Researcher: The target is a GDSL esterase/lipase At5g55050-like protein from rosids: MSLNKILLMKLGSSAAQNHTSKSLFAFVIGSNDLFDYFGSPNLRKQNTPQQYVDLMVTTLKQQLMRLYAVGARRFFLGGVGAIGCIPVERVKNKTHGCNAEHNFWAVKYNDGLKAMLNELKSKLRGFNYSFFDTYGIMQTITQNASTYAGFNEIEAACCGFGELRAVVPCLPFVTQCSNRTDHMFWDLYHPTEATTRIVVDTLFDGPSRYCVPINVRQLVSG

The starting nanobody, numbered sequentially along its chain, is: QVQLQESGGGLVQPGGSLRLSCAASGFTFSKYDQYWVRQAPEKGLEWVSTIEGEDGFKYYKDSVKGRFTVSRDNAKNTLYLQMNSLKPEDAAQYYCARIDMSGGYGDYTIYRGQGTQVTVSS

Backbone model:
Amino acid sequence: MSLNKILLMKLGSSAAQNHTSKSLFAFVIGSNDLFDYFGSPNLRKQNTPQQYVDLMVTTLKQQLMRLYAVGARRFFLGGVGAIGCIPVERVKNKTHGCNAEHNFWAVKYNDGLKAMLNELKSKLRGFNYSFFDTYGIMQTITQNASTYAGFNEIEAACCGFGELRAVVPCLPFVTQCSNRTDHMFWDLYHPTEATTRIVVDTLFDGPSRYCVPINVRQLVSG
Amino acid sequence: QVQLQESGGGLVQPGGSLRLSCAASGFTFSKYDQYWVRQAPEKGLEWVSTIEGEDGFKYYKDSVKGRFTVSRDNAKNTLYLQMNSLKPEDAAQYYCARIDMSGGYGDYTIYRGQGTQVTVSS
Repeated sequence: MSLNKILLMKLGSSAAQNHTSKSLFAFVIGSNDLFDYFGSPNLRKQNTPQQYVDLMVTTLKQQLMRLYAVGARRFFLGGVGAIGCIPVERVKNKTHGCNAEHNFWAVKYNDGLKAMLNELKSKLRGFNYSFFDTYGIMQTITQNASTYAGFNEIEAACCGFGELRAVVPCLPFVTQCSNRTDHMFWDLYHPTEATTRIVVDTLFDGPSRYCVPINVRQLVSG
Repeated sequence: QVQLQESGGGLVQPGGSLRLSCAASGFTFSKYDQYWVRQAPEKGLEWVSTIEGEDGFKYYKDSVKGRFTVSRDNAKNTLYLQMNSLKPEDAAQYYCARIDMSGGYGDYTIYRGQGTQVTVSS
């Protein structure tokens, strides 16, 4: 965002606009904002969850419009995943189930992003985008772990201490699980390399179920 | 500057009790999870207990559950570990710690004090 804005200010020509219009502008944003909201009594006093989600969407919309004004035409947005299902969230539940409230607002934010992108496409000539349903692919992996992804462990982290290995982060002295390739999560917050490869392959070449309206290969080829 | 200072260690017989304290300064104590870790001679650091900052959830290594209790007083910026029914295997240098994630896998920073020695012998 700011780097591309600086580049456009320095070039200031039709060549700069032509380069910018062929560049991919990628946004993977929202998980930390939602965690900040849920973890902050002050933010919760100042905003309902819906008000905060709407602010997140409006803020990103304004940034996309600023980039469009300087020539950006190709936008990738990665949705927020099933953040209530990460190991650090599950360990706080007696049943190790997902935090339903956090997942609900992740979905509400993603719905807001999709509506905003569809609005921008209808109003802005040449505005093209790919929205990646990170939430959907995480749920597919979870529901079909062994057959779809080869995972035998979708709840616990591979590296950490405590329940689900989700209490102590992956520090240098922390022991790891015996088989990281069958784990969905590496540590209390982060996916394994195996999970990341599935996500990246899907956002780039995946079907319209996860890539709305097109995938990244299609976006950058047009 | 993040500062943590442990105290309350000492010599105790098996079955005895000790209460460790950790005075924190240089950061907003209530916003950070706090950890108790320990190290026996020529061994690596071992996790003992965690207490969350604002939510107050408590976690324990299995071998200390029911014997150790972690607590915090956010008004005094102090972390506590009540250790009951002490065993010889509990003898170690005990540290309170704050652990920060620095953005990448394996990029964590530990802030800890000098530690306090717990010795268990008859």

Modeller: All the structures and binding effects here are computed predictions, not measurements.

Researcher: So if I introduce Y35L/Y108D into the binder, does binding go down?

Modeller: Yes, predicted binding drops sharply, so the starting design stays. Binder Y35 in CDR1 lies against target V168 and P169, while Y108 in CDR3 covers target P169, C170 and L171 and hydrogen-bonds to D187. With both replaced, the binder cannot be placed reliably. The rings probably help seat it on this loop, but their effects cannot be separated.

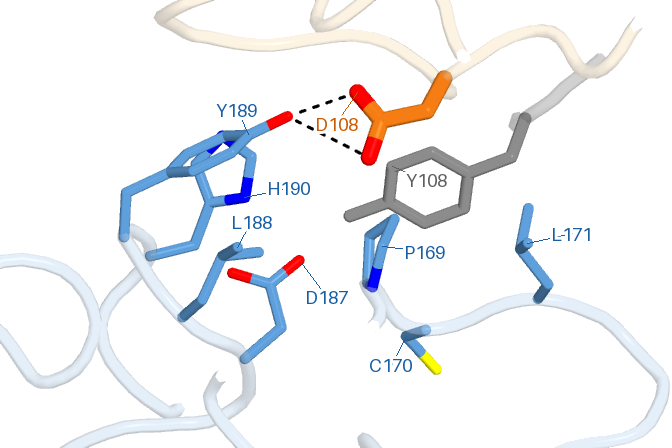
Binder Y108D is shown near target P169, C170, L171 and D187, with the old side chain gray, the new one orange and target residues blue. Throughout, dashed lines are the polar contacts of just the one model drawn; some don't hold up in repeat predictions, and the text doesn't count them.

Researcher: If Y35V/Y108I were made, would binding suffer?

Modeller: Yes, modelled binding would suffer badly, and both tyrosines stay. Again no trustworthy complex emerges. Hydrophobic character alone seems insufficient for this pair: valine and isoleucine lack tyrosine's reach, flat ring and hydrogen-bonding hydroxyl.

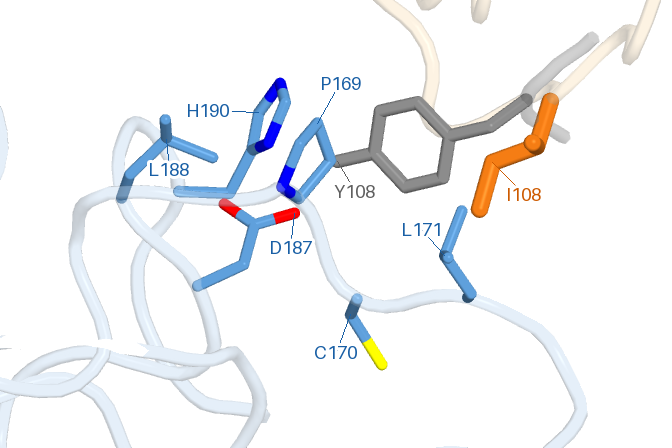
Binder Y108I is shown near target P169, C170, L171 and D187.

Researcher: Suppose someone swaps in I99T. Is that an upgrade?

Modeller: No, the prediction is more of a wash, and I99 stays. This CDR3 isoleucine rests on target P169 and L171. Threonine keeps only L171, and binder M101 also loses touch with target Y189. The contacts don't explain why those losses are tolerated.

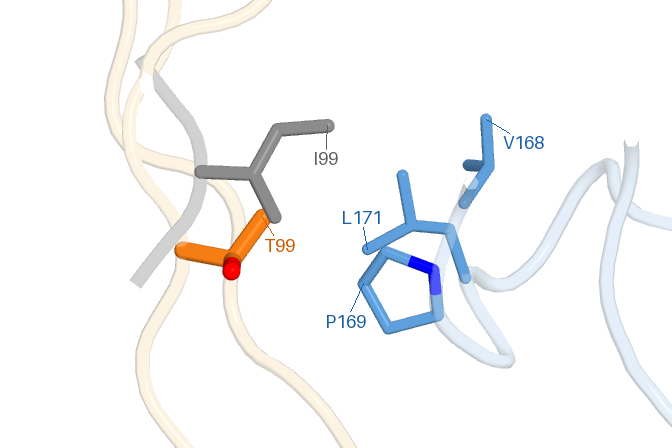
Binder I99T is shown with target V168, P169 and L171.

Researcher: Does binding get worse or better with E52I/E54D?

Modeller: Worse, according to the prediction, so the pair is dropped. In CDR2, binder E52 forms a salt bridge with target K92, and binder E54 grazes target G39 and P41. Neither replacement makes a lasting contact. Losing the charge pair with nothing to compensate may be the cost, though this candidate isolates neither mutation.

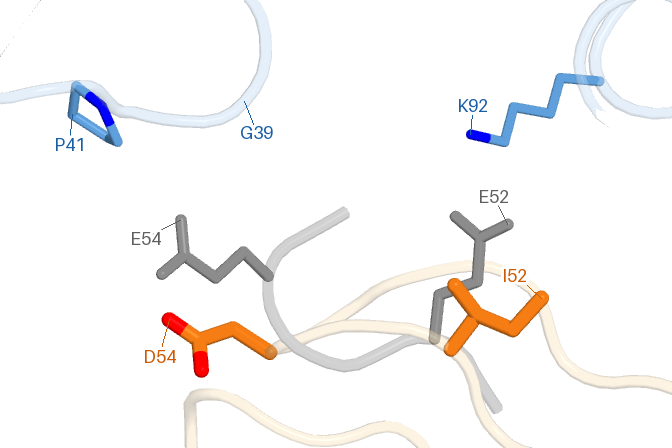
Binder E52I/E54D is shown with target G39, P41 and K92.

Researcher: Should I99L/M101F go into the affinity-maturation round?

Modeller: No; it is predicted to undermine binding severely. In CDR3, I99 meets target P169 and L171, and binder M101 meets target Y189 and H190. The candidate has no dependable bound arrangement. Altered branching or a rigid ring might fit poorly, but there are no new contacts to judge by.

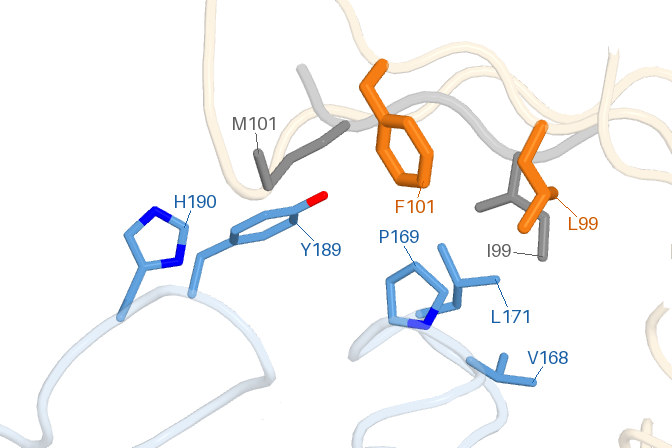
Binder I99L/M101F is shown with target P169, L171, Y189 and H190.

Researcher: Does the F57L/M101E variant hold on to the target more tightly?

Modeller: In the prediction, yes, and it becomes the best design so far. In CDR2, F57 only brushes target K92, whereas leucine settles against it. In CDR3, glutamate trades methionine's packing against target Y189 and H190 for a hydrogen bond to H190. Leucine suits lysine's hydrocarbon stem, and a carboxylate can accept a hydrogen bond from histidine, so either could contribute.

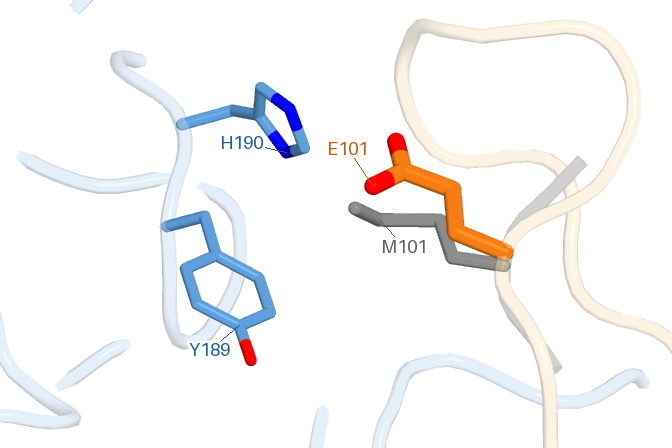
Binder M101E is shown with target Y189 and H190.

Researcher: If I add I99V to that design, does binding go down?

Modeller: Yes, computed binding drops, so I99 stays. Valine is a carbon shorter, keeping target L171 but losing P169. That is an incomplete explanation, since threonine loses the same contact in the starting design without an evident penalty.

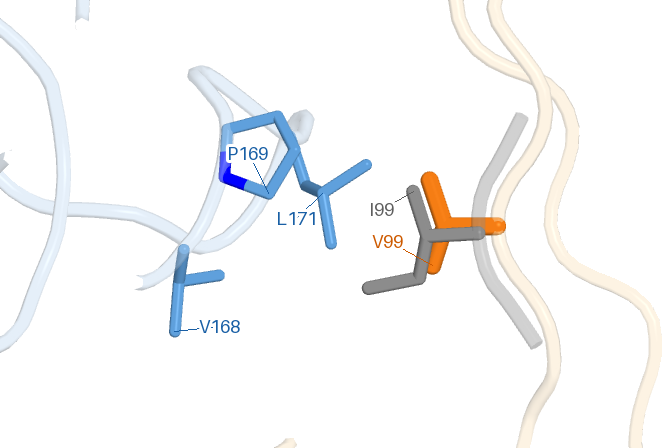
Binder I99V is shown with target V168, P169 and L171.

Researcher: If E54D/I110M were made, would binding suffer?

Modeller: No, predicted binding would actually improve, and both mutations carry forward. In the best design so far, binder E54 leans on target P41; the shorter aspartate merely skims target G39. In CDR3, I110 hardly reaches target F173, while methionine lies against it. A longer, flexible side chain meeting that ring is a plausible gain, although the aspartate may also matter.

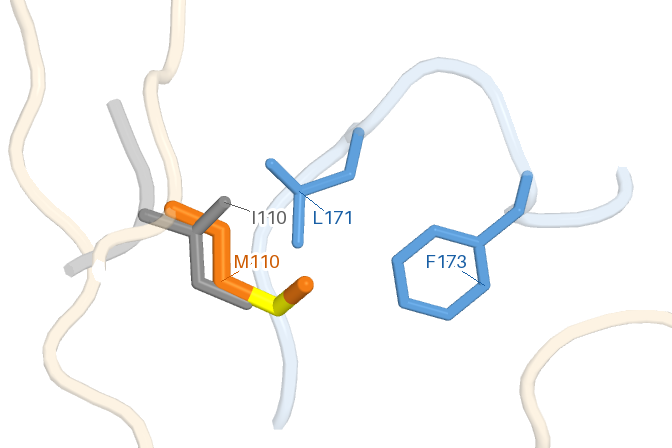
Binder I110M is shown with target L171 and F173.

Researcher: Suppose someone swaps in Y105R. Is that an upgrade?

Modeller: No, it is modelled as a wash, so Y105 stays. This CDR3 tyrosine sits against target H190 and P191, while arginine finds no stable partner. That suggests the ring's packing adds little.

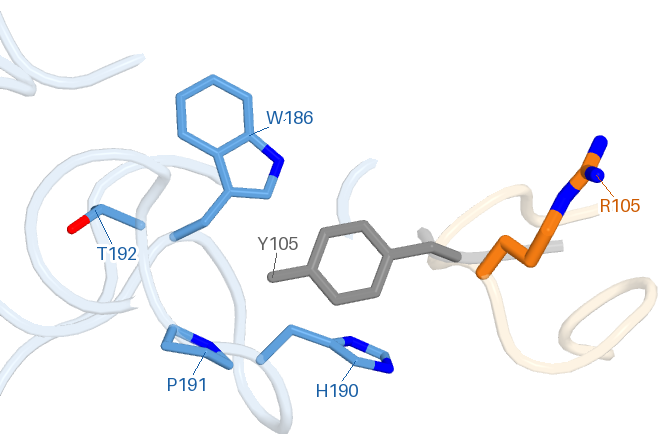
Binder Y105R is shown with target W186, H190, P191 and T192.

Researcher: Can you tell me whether binding gets worse or better with I99Y?

Modeller: Worse is the expectation, and isoleucine is retained. Tyrosine still touches target P169 but gives up L171. Its large ring may be the wrong shape for a spot where isoleucine reaches both.

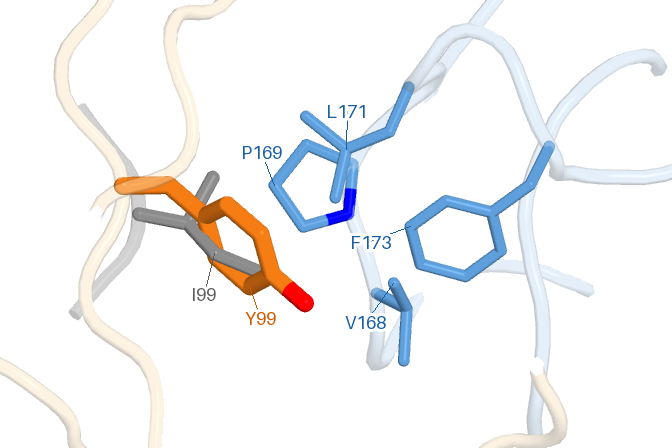
Binder I99Y is shown with target V168, P169, L171 and F173.

Researcher: Should Q34M go into the affinity-maturation round?

Modeller: Optional; predicted binding seems unaffected, and it is not carried forward. Neither glutamine nor methionine at this CDR1 position engages the target consistently, which fits the neutral result.

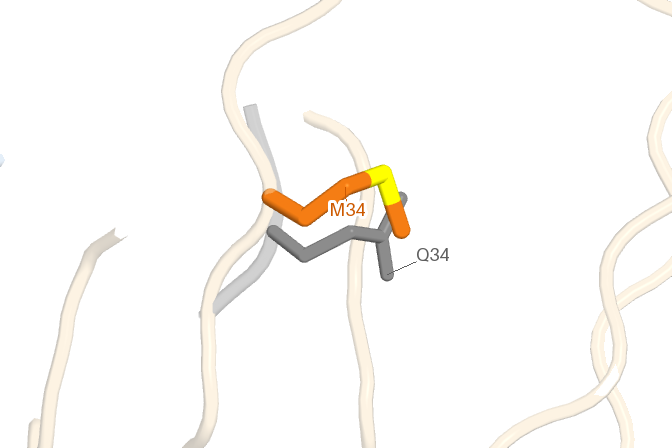
Binder Q34M is shown, with no target residue close enough to draw.

Researcher: Does the D33W variant hold on more tightly?

Modeller: Seemingly yes; its computed grip improves, making it the best design so far. D33 in CDR1 has no persistent contact, but tryptophan reaches the target's helical residues V88 and K92. Its broad ring probably provides a nonpolar surface for the valine and the lysine stem. Binder Y35 also gains a hydrogen bond to the backbone of target V167, so some of the benefit may be indirect.

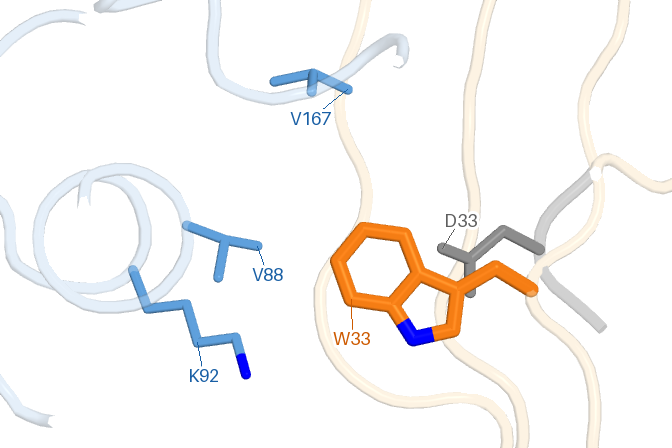
Binder D33W is shown with target V88, K92 and V167.

Researcher: So if I introduce K31R/I99V, does binding go down?

Modeller: No, it holds steady in the prediction, and neither mutation is adopted. Binder position 31 in CDR1 has no regular partner as lysine or arginine. Here V99 keeps both target P169 and L171, as isoleucine does. Valine's effect may therefore depend on the surrounding binder sequence.

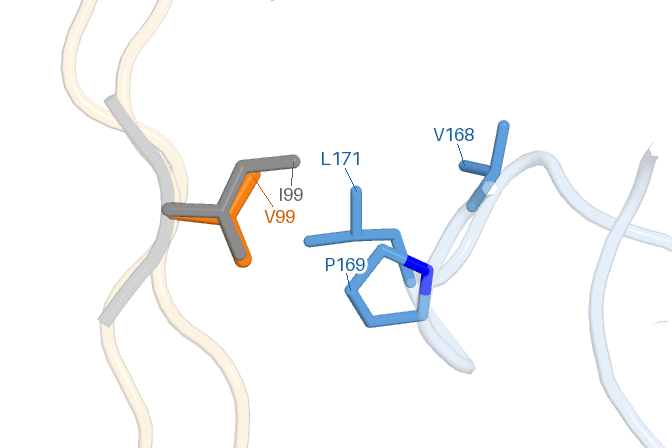
Binder I99V is shown with target V168, P169 and L171.

Researcher: If Y105R were made in this background, would binding suffer?

Modeller: No, it is expected to hold steady, and tyrosine again stays. Binder Y105 now only grazes target H190, and arginine makes no lasting contact. The backbone of binder G104 gains a hydrogen bond to target H190, without an evident net benefit.

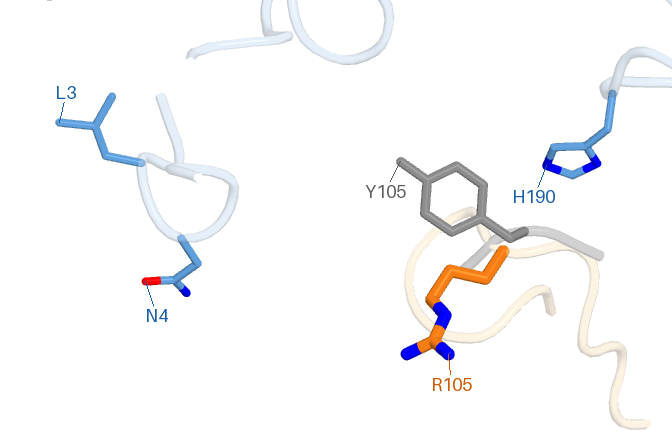
Binder Y105R is shown with target L3, N4 and H190.

Researcher: Suppose someone swaps in E52T. Is that an upgrade?

Modeller: Yes, a predicted upgrade, and it joins the best design so far. By this stage, binder E52 only brushes target K92, with no salt bridge left to lose. Threonine has no stable target contact itself, but binder Y59 gains a hydrogen bond to the backbone of target V91. The smaller residue may let CDR2 settle better against the helix.

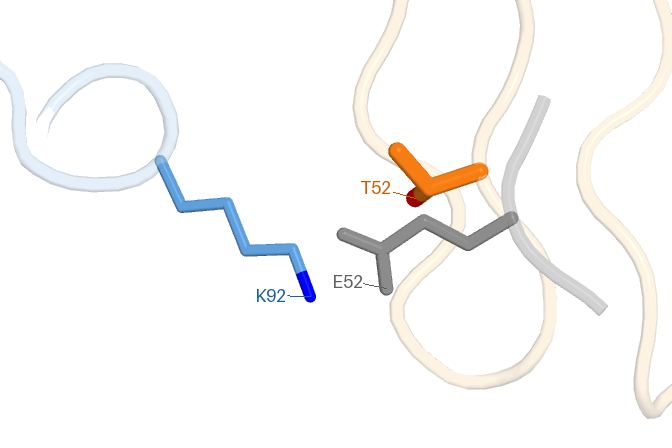
Binder E52T is shown with target K92.

Researcher: Does binding get worse or better with W33F/Y108W?

Modeller: Worse, as modelled, so neither is kept. Binder F33 retains target V88 but loses K92. Binder W108 preserves tyrosine's contacts, including a hydrogen bond to target D187, and adds target L188 and H190. Binder D54 and M110 also pick up target P41 and L171, respectively. Wider contact need not mean a better fit: the lost lysine packing or the extra bulk at 108 could be responsible.

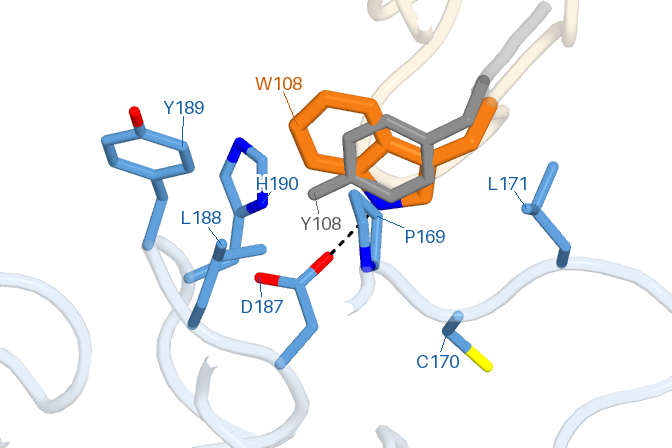
Binder Y108W is shown with target P169, L171, D187, L188, Y189 and H190.

Researcher: Should Y108I alone go into the affinity-maturation round?

Modeller: No; it is predicted to undermine binding. Isoleucine keeps target C170 and L171 but loses P169, Y189 and D187, including the hydrogen bond. Binder E101 now presses against target H190 and sits near the likewise negative target D187. The lost contacts and that repulsion may both hurt.

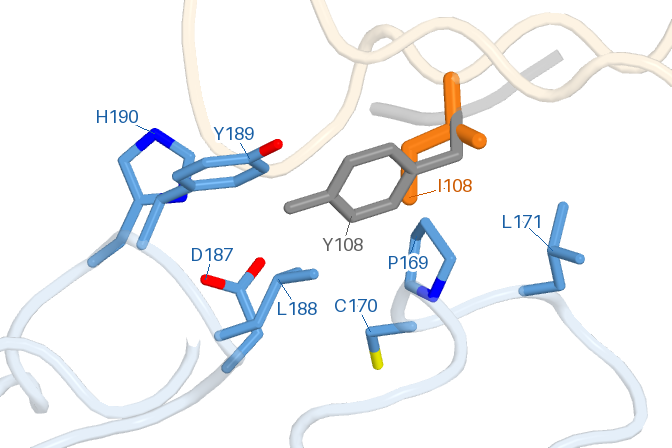
Binder Y108I is shown with target P169, C170, L171, D187, Y189 and H190.

Researcher: Which design is best overall?

Modeller: The one carrying D33W/E52T/E54D/F57L/M101E/I110M. It is predicted to bind far better than the start, with a confidently modelled interface. Its sequence is: QVQLQESGGGLVQPGGSLRLSCAASGFTFSKYWQYWVRQAPEKGLEWVSTITGDDGLKYYKDSVKGRFTVSRDNAKNTLYLQMNSLKPEDAAQYYCARIDESGGYGDYTMYRGQGTQVTVSS

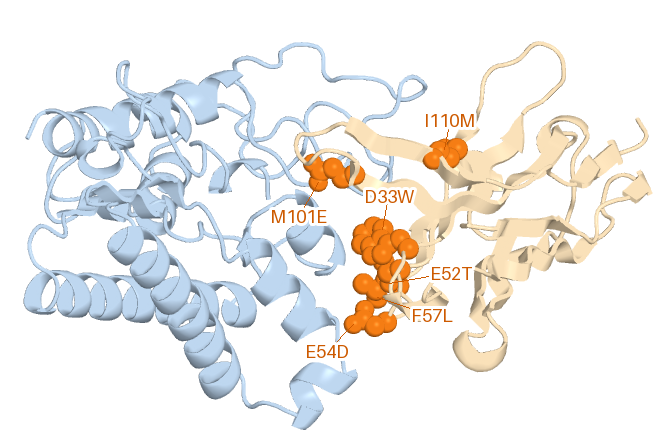
The final complex is shown with the target pale blue, the binder pale orange and the side chains that differ from the start as orange spheres.

Researcher: What does this target want from a binder?

Modeller: The predictions favor aromatic and nonpolar coverage of the target loop from F161 to F173, supported by hydrogen bonds. On the binder, that means Y35 along target V167 to P169, I99 against target P169 and L171, and Y108 linking that loop to target D187 and Y189. Binder L45, W47 and T50 also cover the loop, though no candidate tests them.

At the target helix bearing V88, V91 and K92, they favor a large ring at binder position 33 and, once the salt bridge has faded, threonine at 52, with binder Y59 bonding to the helix backbone. Binder L57 against target K92, binder E101 at target H190 and binder M110 against target F173 belong to favored pairs of mutations, so their individual value is uncertain. Binder positions 34 and 105 tolerate the replacements tried.

The predictions argue against replacing binder Y35 and Y108 together with smaller residues, putting isoleucine at 108 or tyrosine at 99, and the pairs I99L/M101F, W33F/Y108W and, in the starting design, E52I/E54D. Shrinking binder I99 is neutral at best.